# Reviewing a minibinder against Sinobacterium DarP

The site on Dual-action ribosomal maturation protein DarP from Sinobacterium posed a mixed chemical problem. Its helices presented aromatic and aliphatic side chains among arginines, lysines and a few acidic residues, so a binder had to cover nonpolar surface while leaving the charges paired or exposed to water.

Target sequence: MSDEQEFEYDGPSKSQIKREMHELQKIAQRLVELPKAERARIPLNEKLIDAIATAHRIKSREALRRQIAYTGKVLRTIDIEPIIEALDKIDRGQLELAHRFRRVEAMRDKVVAEGLPALEEVLSNYPGADRQHLRQLTRQITKESKEQKPPAAARKLFKYLRELESER

Starting minibinder, 87 residues: MNIDKVEAILRQTGIMLALVKEGEGANEQVYFSNLGKMYNSPNPELKKIAEDLLYAISPEEKIEILKKALKKYKKELEKLEKEEAEQ

This is the structural model for those sequences.
């Protein structure tokens, strides 16, 4: 027992190998599930491309699980750092999209709540915005609210703010 | 559309409904993260729900959109499960 507990292992422990394979299977699962357009941005070798294509043809849950595990084993045989970097870039893009949606919704809500005074904040965040267009939309929002009409102008404002946000 | 796709739609829609019902501030970051994933989904049904949520102007409208989607896809799941059992 004492000889087996001396730290003379040259490689990772049994527990480390299991954790590493679990992480590789998560990467494999994600590669299979990614939309084709996003997966095309990832530097995949031919073996990985074939493994993922095979996974997409599988109907059985058990067989799919085995194919994902196989794909994880393929990942273990290569340098996966370029794949991780590409996935991180996709993740940063998704987080940025979430932040953009949050900002645009908050800005629209501020204009709906405060009216024209809120436009200075809008113009501060979006210097390229058309001031006259913003004023027109804001007045329409206030009118529709007072007349209890469907909030068509608020939806138009959201669309316009999305366009401005995408140009940042 | 298959059972796995419909189950994924129901799961995501249920998560979003819970997040909207919890209200202000608690899970706002989680809500927008999931909304972004739905918007970028290759599943056109999830993207459509995300688009509707983006243009919703109130939590009540978001709840209505999500309840309608849940009802629709629960019905679709029942249909697909019945068809599978008949084979």
């Amino acid at each position: 027992m004492s000889d087996e507990q001396e730290f003379e292992y040259d490689g990772p422990s049994k527990s480390q190998i299991k954790r590493e394979m679990h992480e590789l299977q998560k990467i494999a699962q994600r590669l299979v599930e990614l939309p084709k357009a996003e997966r095309a941005r990832i530097p995949l070798n031919e073996k990985l491309i074939d493994a993922i294509a095979t996974a997409h043809r599988i109907k059985s849950r058990e067989a799919l699980r085995r194919q994902i595990a196989y794909t994880g084993k393929v990942l273990r045989t290569i340098d996966i750092e370029p794949i991780i970097e590409a996935l991180d870039k996709i993740d940063r893009g998704q987080l940025e999209l979430a932040h953009r949606f949050r900002r645009v919704e908050a800005m629209r809500d501020k204009v709906v709540a405060e009216g024209l005074p809120a436009l200075e904040e809008v113009l501060s965040n979006y210097p390229g915005a058309d001031r006259q267009h913003l004023r027109q939309l804001t007045r329409q929002i206030t009118k529709e609210s007072k007349e209890q009409k469907p909030p068509a102008a608020a939806r138009k404002l959201f669309k316009y703010l999305r366009e401005l946000e995408s140009e940042r | 559309m298959n059972i796995d796709k419909v189950e994924a739609i129901l799961r995501q829609t249920g998560i979003m409904l819970a997040l909207v019902k919890e209200g202000e501030g608690a899970n706002e970051q989680v809500y927008f993260s999931n909304l972004g994933k739905m918007y970028n989904s290759p599943n056109p049904e999830l993207k459509k729900i995300a688009e509707d949520l983006l243009y919703a102007i109130s939590p009540e409208e978001k709840i209505e959109i999500l309840k309608k989607a849940l009802k629709k896809y629960k019905k679709e799941l029942e249909k697909l499960e019945k068809e599978e059992a008949e084979q």

All complexes described here were modelled, and the binding outcomes were predicted from them rather than measured. Each mutant was made from and compared with the template, meaning the best design at that point.

## Helix 2 and the target's arginines

S33V ranked far worse than the starting template. Ser33, on binder helix 2, had only grazed the target's Ala98, and the mutant could not be placed reliably on the target. A β-branched valine may have crowded this spot or suited the helix poorly, but so light a contact did not explain the size of the loss.

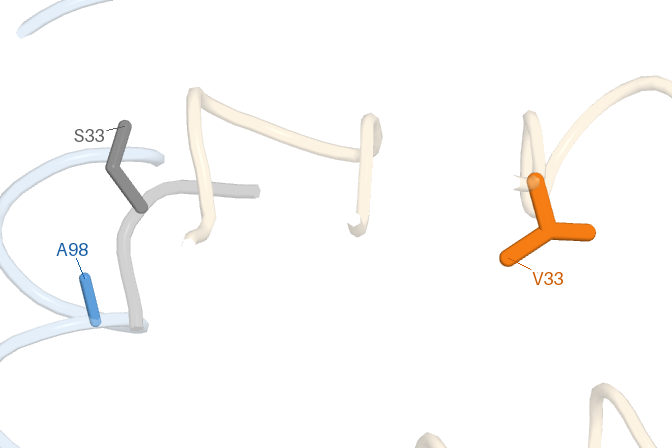
S33V overlaid on the template's pose near target Ala98, with the old side chain in gray, the new one in orange and the target's residue in blue. Only one of the repeated predictions is pictured each time, with dashes for its possible hydrogen bonds; the text counts only contacts that most of the models share.

With E28F+Y55R, predicted affinity fell sharply. On binder helix 2, Phe28 still lay against the target's Arg102 but lacked the glutamate's salt bridge. On helix 3, Arg55 kept a backbone hydrogen bond to target Arg155 while losing the tyrosine's packing against Arg155, Phe158 and Lys159. The salt bridge from binder Glu51 to target Arg162 also disappeared. Replacing a ring with a positive charge among basic residues was a plausible cause, although neither edit was tested alone.

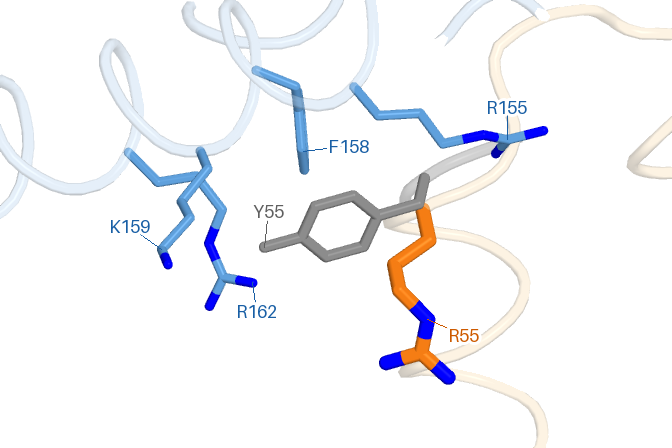
Y55R with target Arg155, Phe158, Lys159 and Arg162.

Y39E+E61N was predicted to impair binding severely. Tyr39, on binder helix 2, had rested against the target's Phe101 and hydrogen-bonded to its Arg162, while Glu61, on helix 4, had paired with target Arg155. No dependable complex emerged, and the costs of removing the ring and the salt bridge could not be separated.

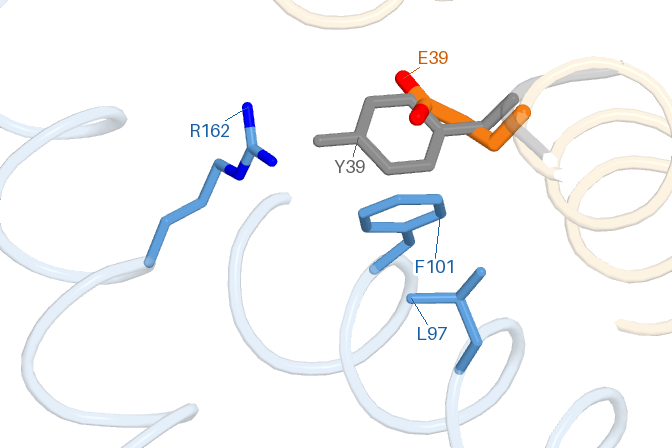
Y39E overlaid on the template's pose, with target Leu97, Phe101 and Arg162.

E28K increased predicted affinity and became the template. Binder Lys28 gave up the salt bridge to target Arg102 but stayed packed against it. The contacts did not explain why like charges were preferred here, though the result suggested that the original ion pair had been dispensable.

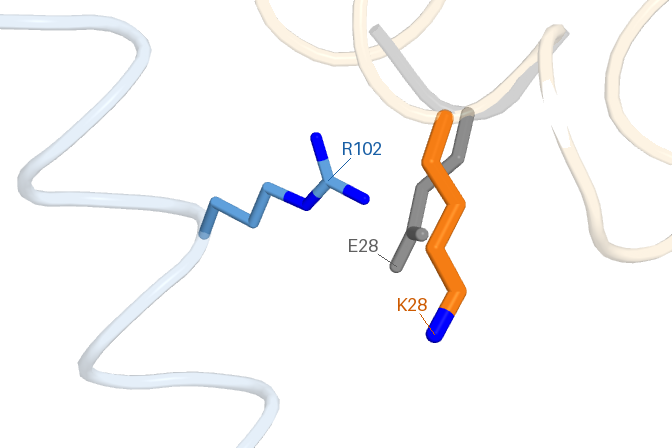
E28K beside target Arg102.

## The loop after helix 3

I57V left predicted affinity about the same and was not adopted. Binder Ile57 had contacted the target's Pro151, and valine reached both Pro151 and Ala154. Elsewhere, binder Tyr39 gained packing against target Arg162, while binder Asp4 and Glu7 lost their salt bridges to target Arg61. These shifts may have cancelled out or simply mattered little.

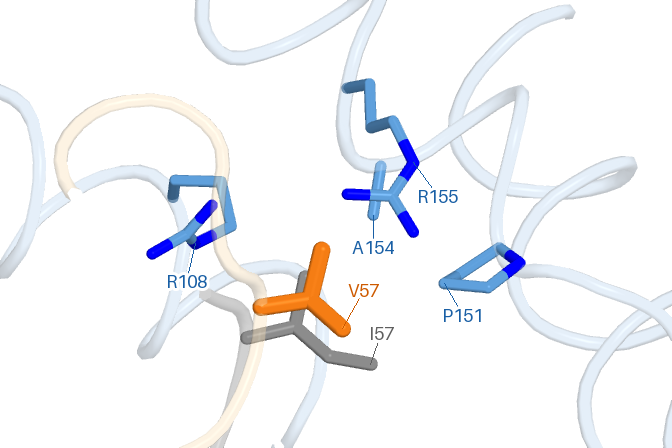
I57V with target Arg108, Pro151, Ala154 and Arg155.

A56E was expected to reduce affinity greatly. Ala56, in the same binder loop, had made a backbone hydrogen bond to target Arg108, and the mutant's binding position was uncertain. Although an acid might seem suited to an arginine-rich surface, the loop may have had room for only a small side chain.

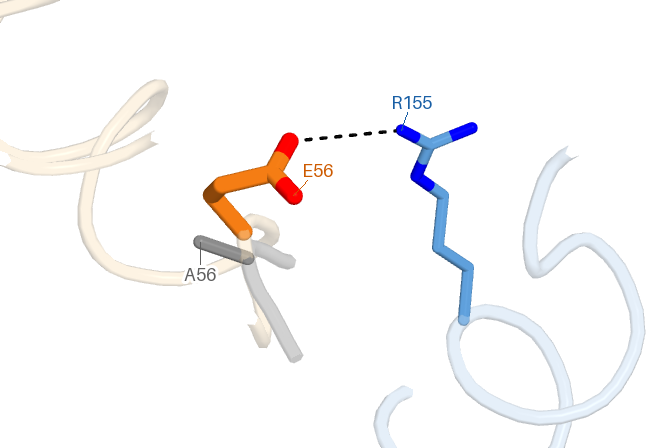
A56E near target Arg155.

Y39H+A56L ranked far worse. The edits shortened the binder side chain that had spanned target Phe101 and Arg162 and enlarged the one whose backbone had met Arg108. The model gave no trustworthy arrangement of the two chains. This fitted a size limit at position 56, but losing Tyr39 could equally have been responsible.

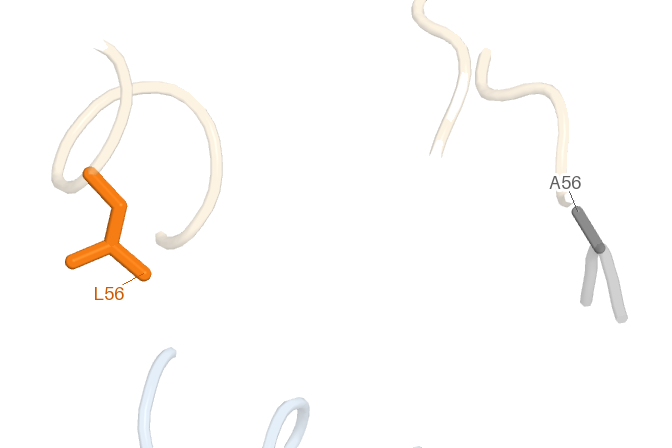
A56L overlaid on the template's pose.

## The surface around the target's Phe101

Predicted affinity decreased steeply with Q29N+L54I. On binder helix 2, Asn29 formed a hydrogen bond to target Arg102, which glutamine had scarcely reached. On helix 3, Ile54 contacted target Phe101 and Phe158 as leucine had, but binder Glu51 lost its salt bridge to target Arg162. Branching closer to the backbone may have shifted helix 3, although either edit could have caused the decrease.

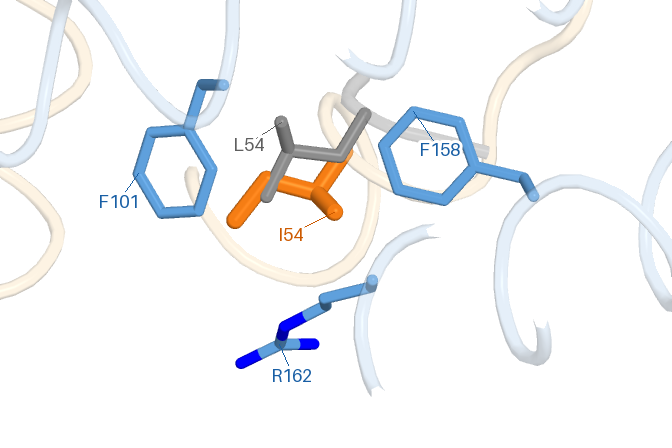
L54I with target Phe101, Phe158 and Arg162.

F32H was predicted to impair binding. Phe32, on binder helix 2, had nestled among the target's Ala98, Phe101, Arg102 and Glu105. Histidine kept these neighbours but exchanged packing against Glu105 for a hydrogen bond, and its smaller, more polar ring probably covered the surface less well. Binder Asp4 and Glu7 also lost their bridges to target Arg61, though that had happened with I57V at no net cost.

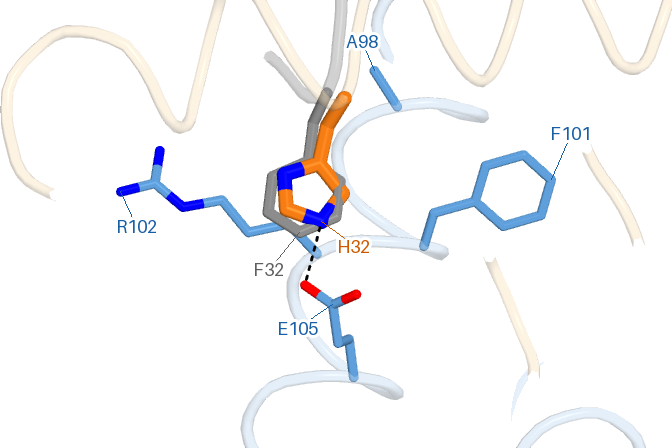
F32H among target Ala98, Phe101, Arg102 and Glu105.

With D4F+G36A, predicted affinity rose, and both edits entered the template. On binder helix 1, Phe4 replaced a salt bridge to target Arg61 with packing against Lys59 and Leu64. On helix 2, Gly36 had only skimmed target Leu97 and Phe101, whereas alanine sat against both and against Ala98. An added methyl group can fill a shallow gap, and alanine favors a helix more than glycine does, but this mutant could not assign the gain to either edit.

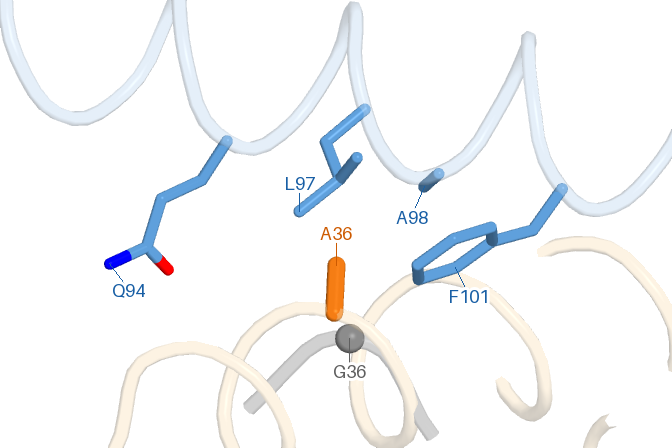
G36A with target Gln94, Leu97, Ala98 and Phe101.

## Loop contacts with the target's prolines

I57V, repeated on the updated template, again ranked about the same and was left out. Binder Ile57 now touched target Arg108 as well as Pro151, while valine touched only Pro151. Isoleucine's extra carbon appeared to contribute little in either background.

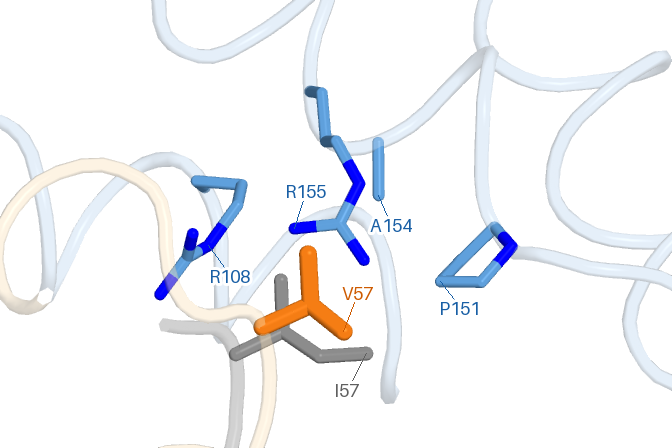
I57V alongside target Arg108, Pro151, Ala154 and Arg155.

P42D was expected to enhance affinity and was carried forward. In the loop after binder helix 2, Asp42 preserved the proline's contact with target Pro35 and added a hydrogen bond to the backbone of target Lys36. Backbone amides at the start of a helix often lack partners, so a short carboxylate plausibly suited this spot. Removing proline may also have let the loop adjust.

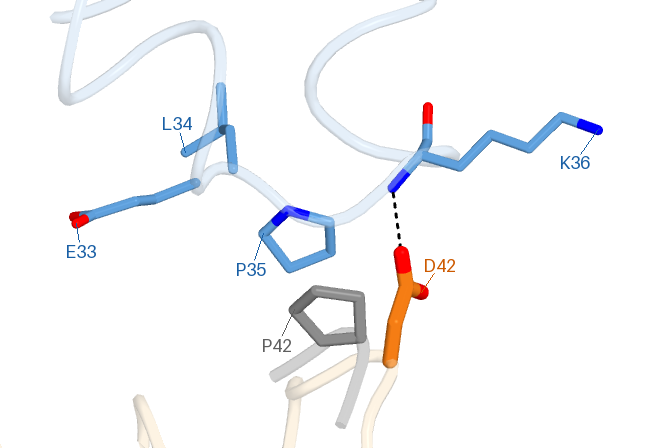
P42D beside target Glu33, Leu34, Pro35 and Lys36.

## The packing faces of helices 1 and 2

L35F ranked worse than the template. Both side chains reached from binder helix 2 to target Phe101, but the surrounding contacts changed. Binder Gln29 gained packing against target His99, and binder Leu54 gained a backbone hydrogen bond to target Arg108. Meanwhile, binder Tyr55 came away from target Phe158 and Lys159, and binder Glu51 lost its bridge to target Arg162. The larger ring seemed to have displaced helix 3.

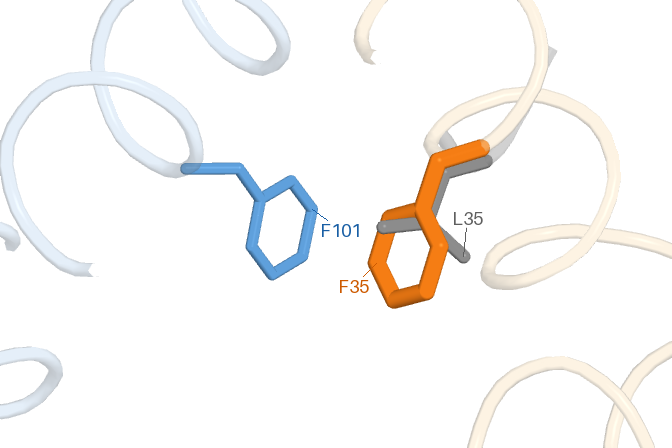
L35F beside target Phe101.

Predicted affinity held roughly steady with F4E, so the template kept Phe4. That binder ring had been lying along target Lys59, Ser60, Arg61 and Leu64, whereas glutamate merely brushed Leu64. Losing this packing at little cost suggested that position 4 was permissive and that G36A may have supplied the earlier gain, although G36A was never tested alone.

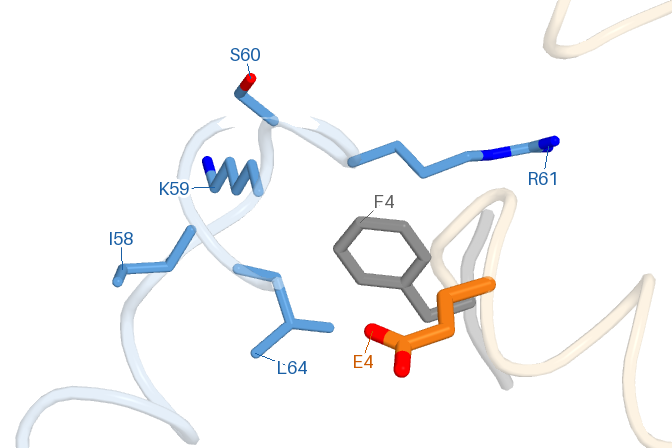
F4E with target Ile58, Lys59, Ser60, Arg61 and Leu64.

F32Y ranked about level with the template and was not retained. Binder Tyr32 kept the packing against target Ala98, Phe101, Arg102 and Glu105 and added a hydrogen bond to Glu105. Histidine had formed such a bond too, so the six-membered ring appeared to matter more than the polar contact.

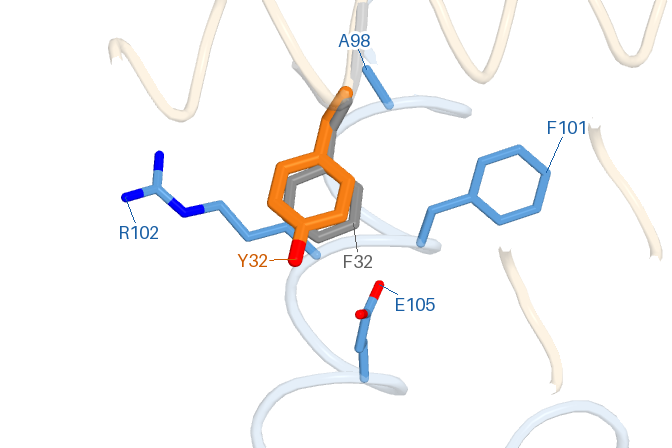
F32Y among target Ala98, Phe101, Arg102 and Glu105.

## The whole interface

The best design carried D4F+E28K+G36A+P42D. It ranked far better than the start, and its interface was predicted with confidence.

Final sequence: MNIFKVEAILRQTGIMLALVKEGEGANKQVYFSNLAKMYNSDNPELKKIAEDLLYAISPEEKIEILKKALKKYKKELEKLEKEEAEQ

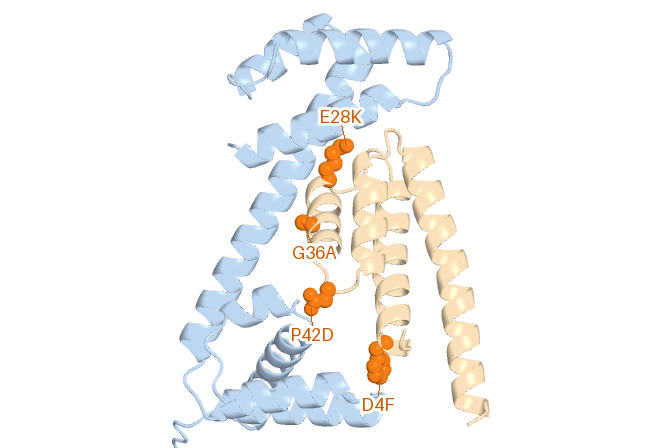
The final complex, with the target in pale blue, the binder in pale orange and the side chains that differ from the start as orange spheres.

The predictions favored a closely fitted nonpolar face over the target's Leu97, Ala98, Phe101 and Phe158. On the binder, that meant phenylalanine or tyrosine at 32 and leucine at 35, together with Ala36, Tyr39, Leu54 and Tyr55, whose support came only from paired edits. Around this face, they favored serine at 33, alanine at 56, lysine over glutamate at 28, and aspartate at 42 to meet the target's backbone. Binder Glu51, Glu61 and Lys62 paired with target Arg162, Arg155 and Glu105, respectively, and every mutant seen to lose the Glu51 bridge ranked worse. Binder positions 4 and 57 tolerated the alternatives tried singly.

The predictions disfavored valine at 33, extra bulk at 35 or 56, histidine at 32, and the combinations that removed Tyr39 or Tyr55. An added hydrogen bond accompanied a predicted gain only where the existing packing and salt bridges survived.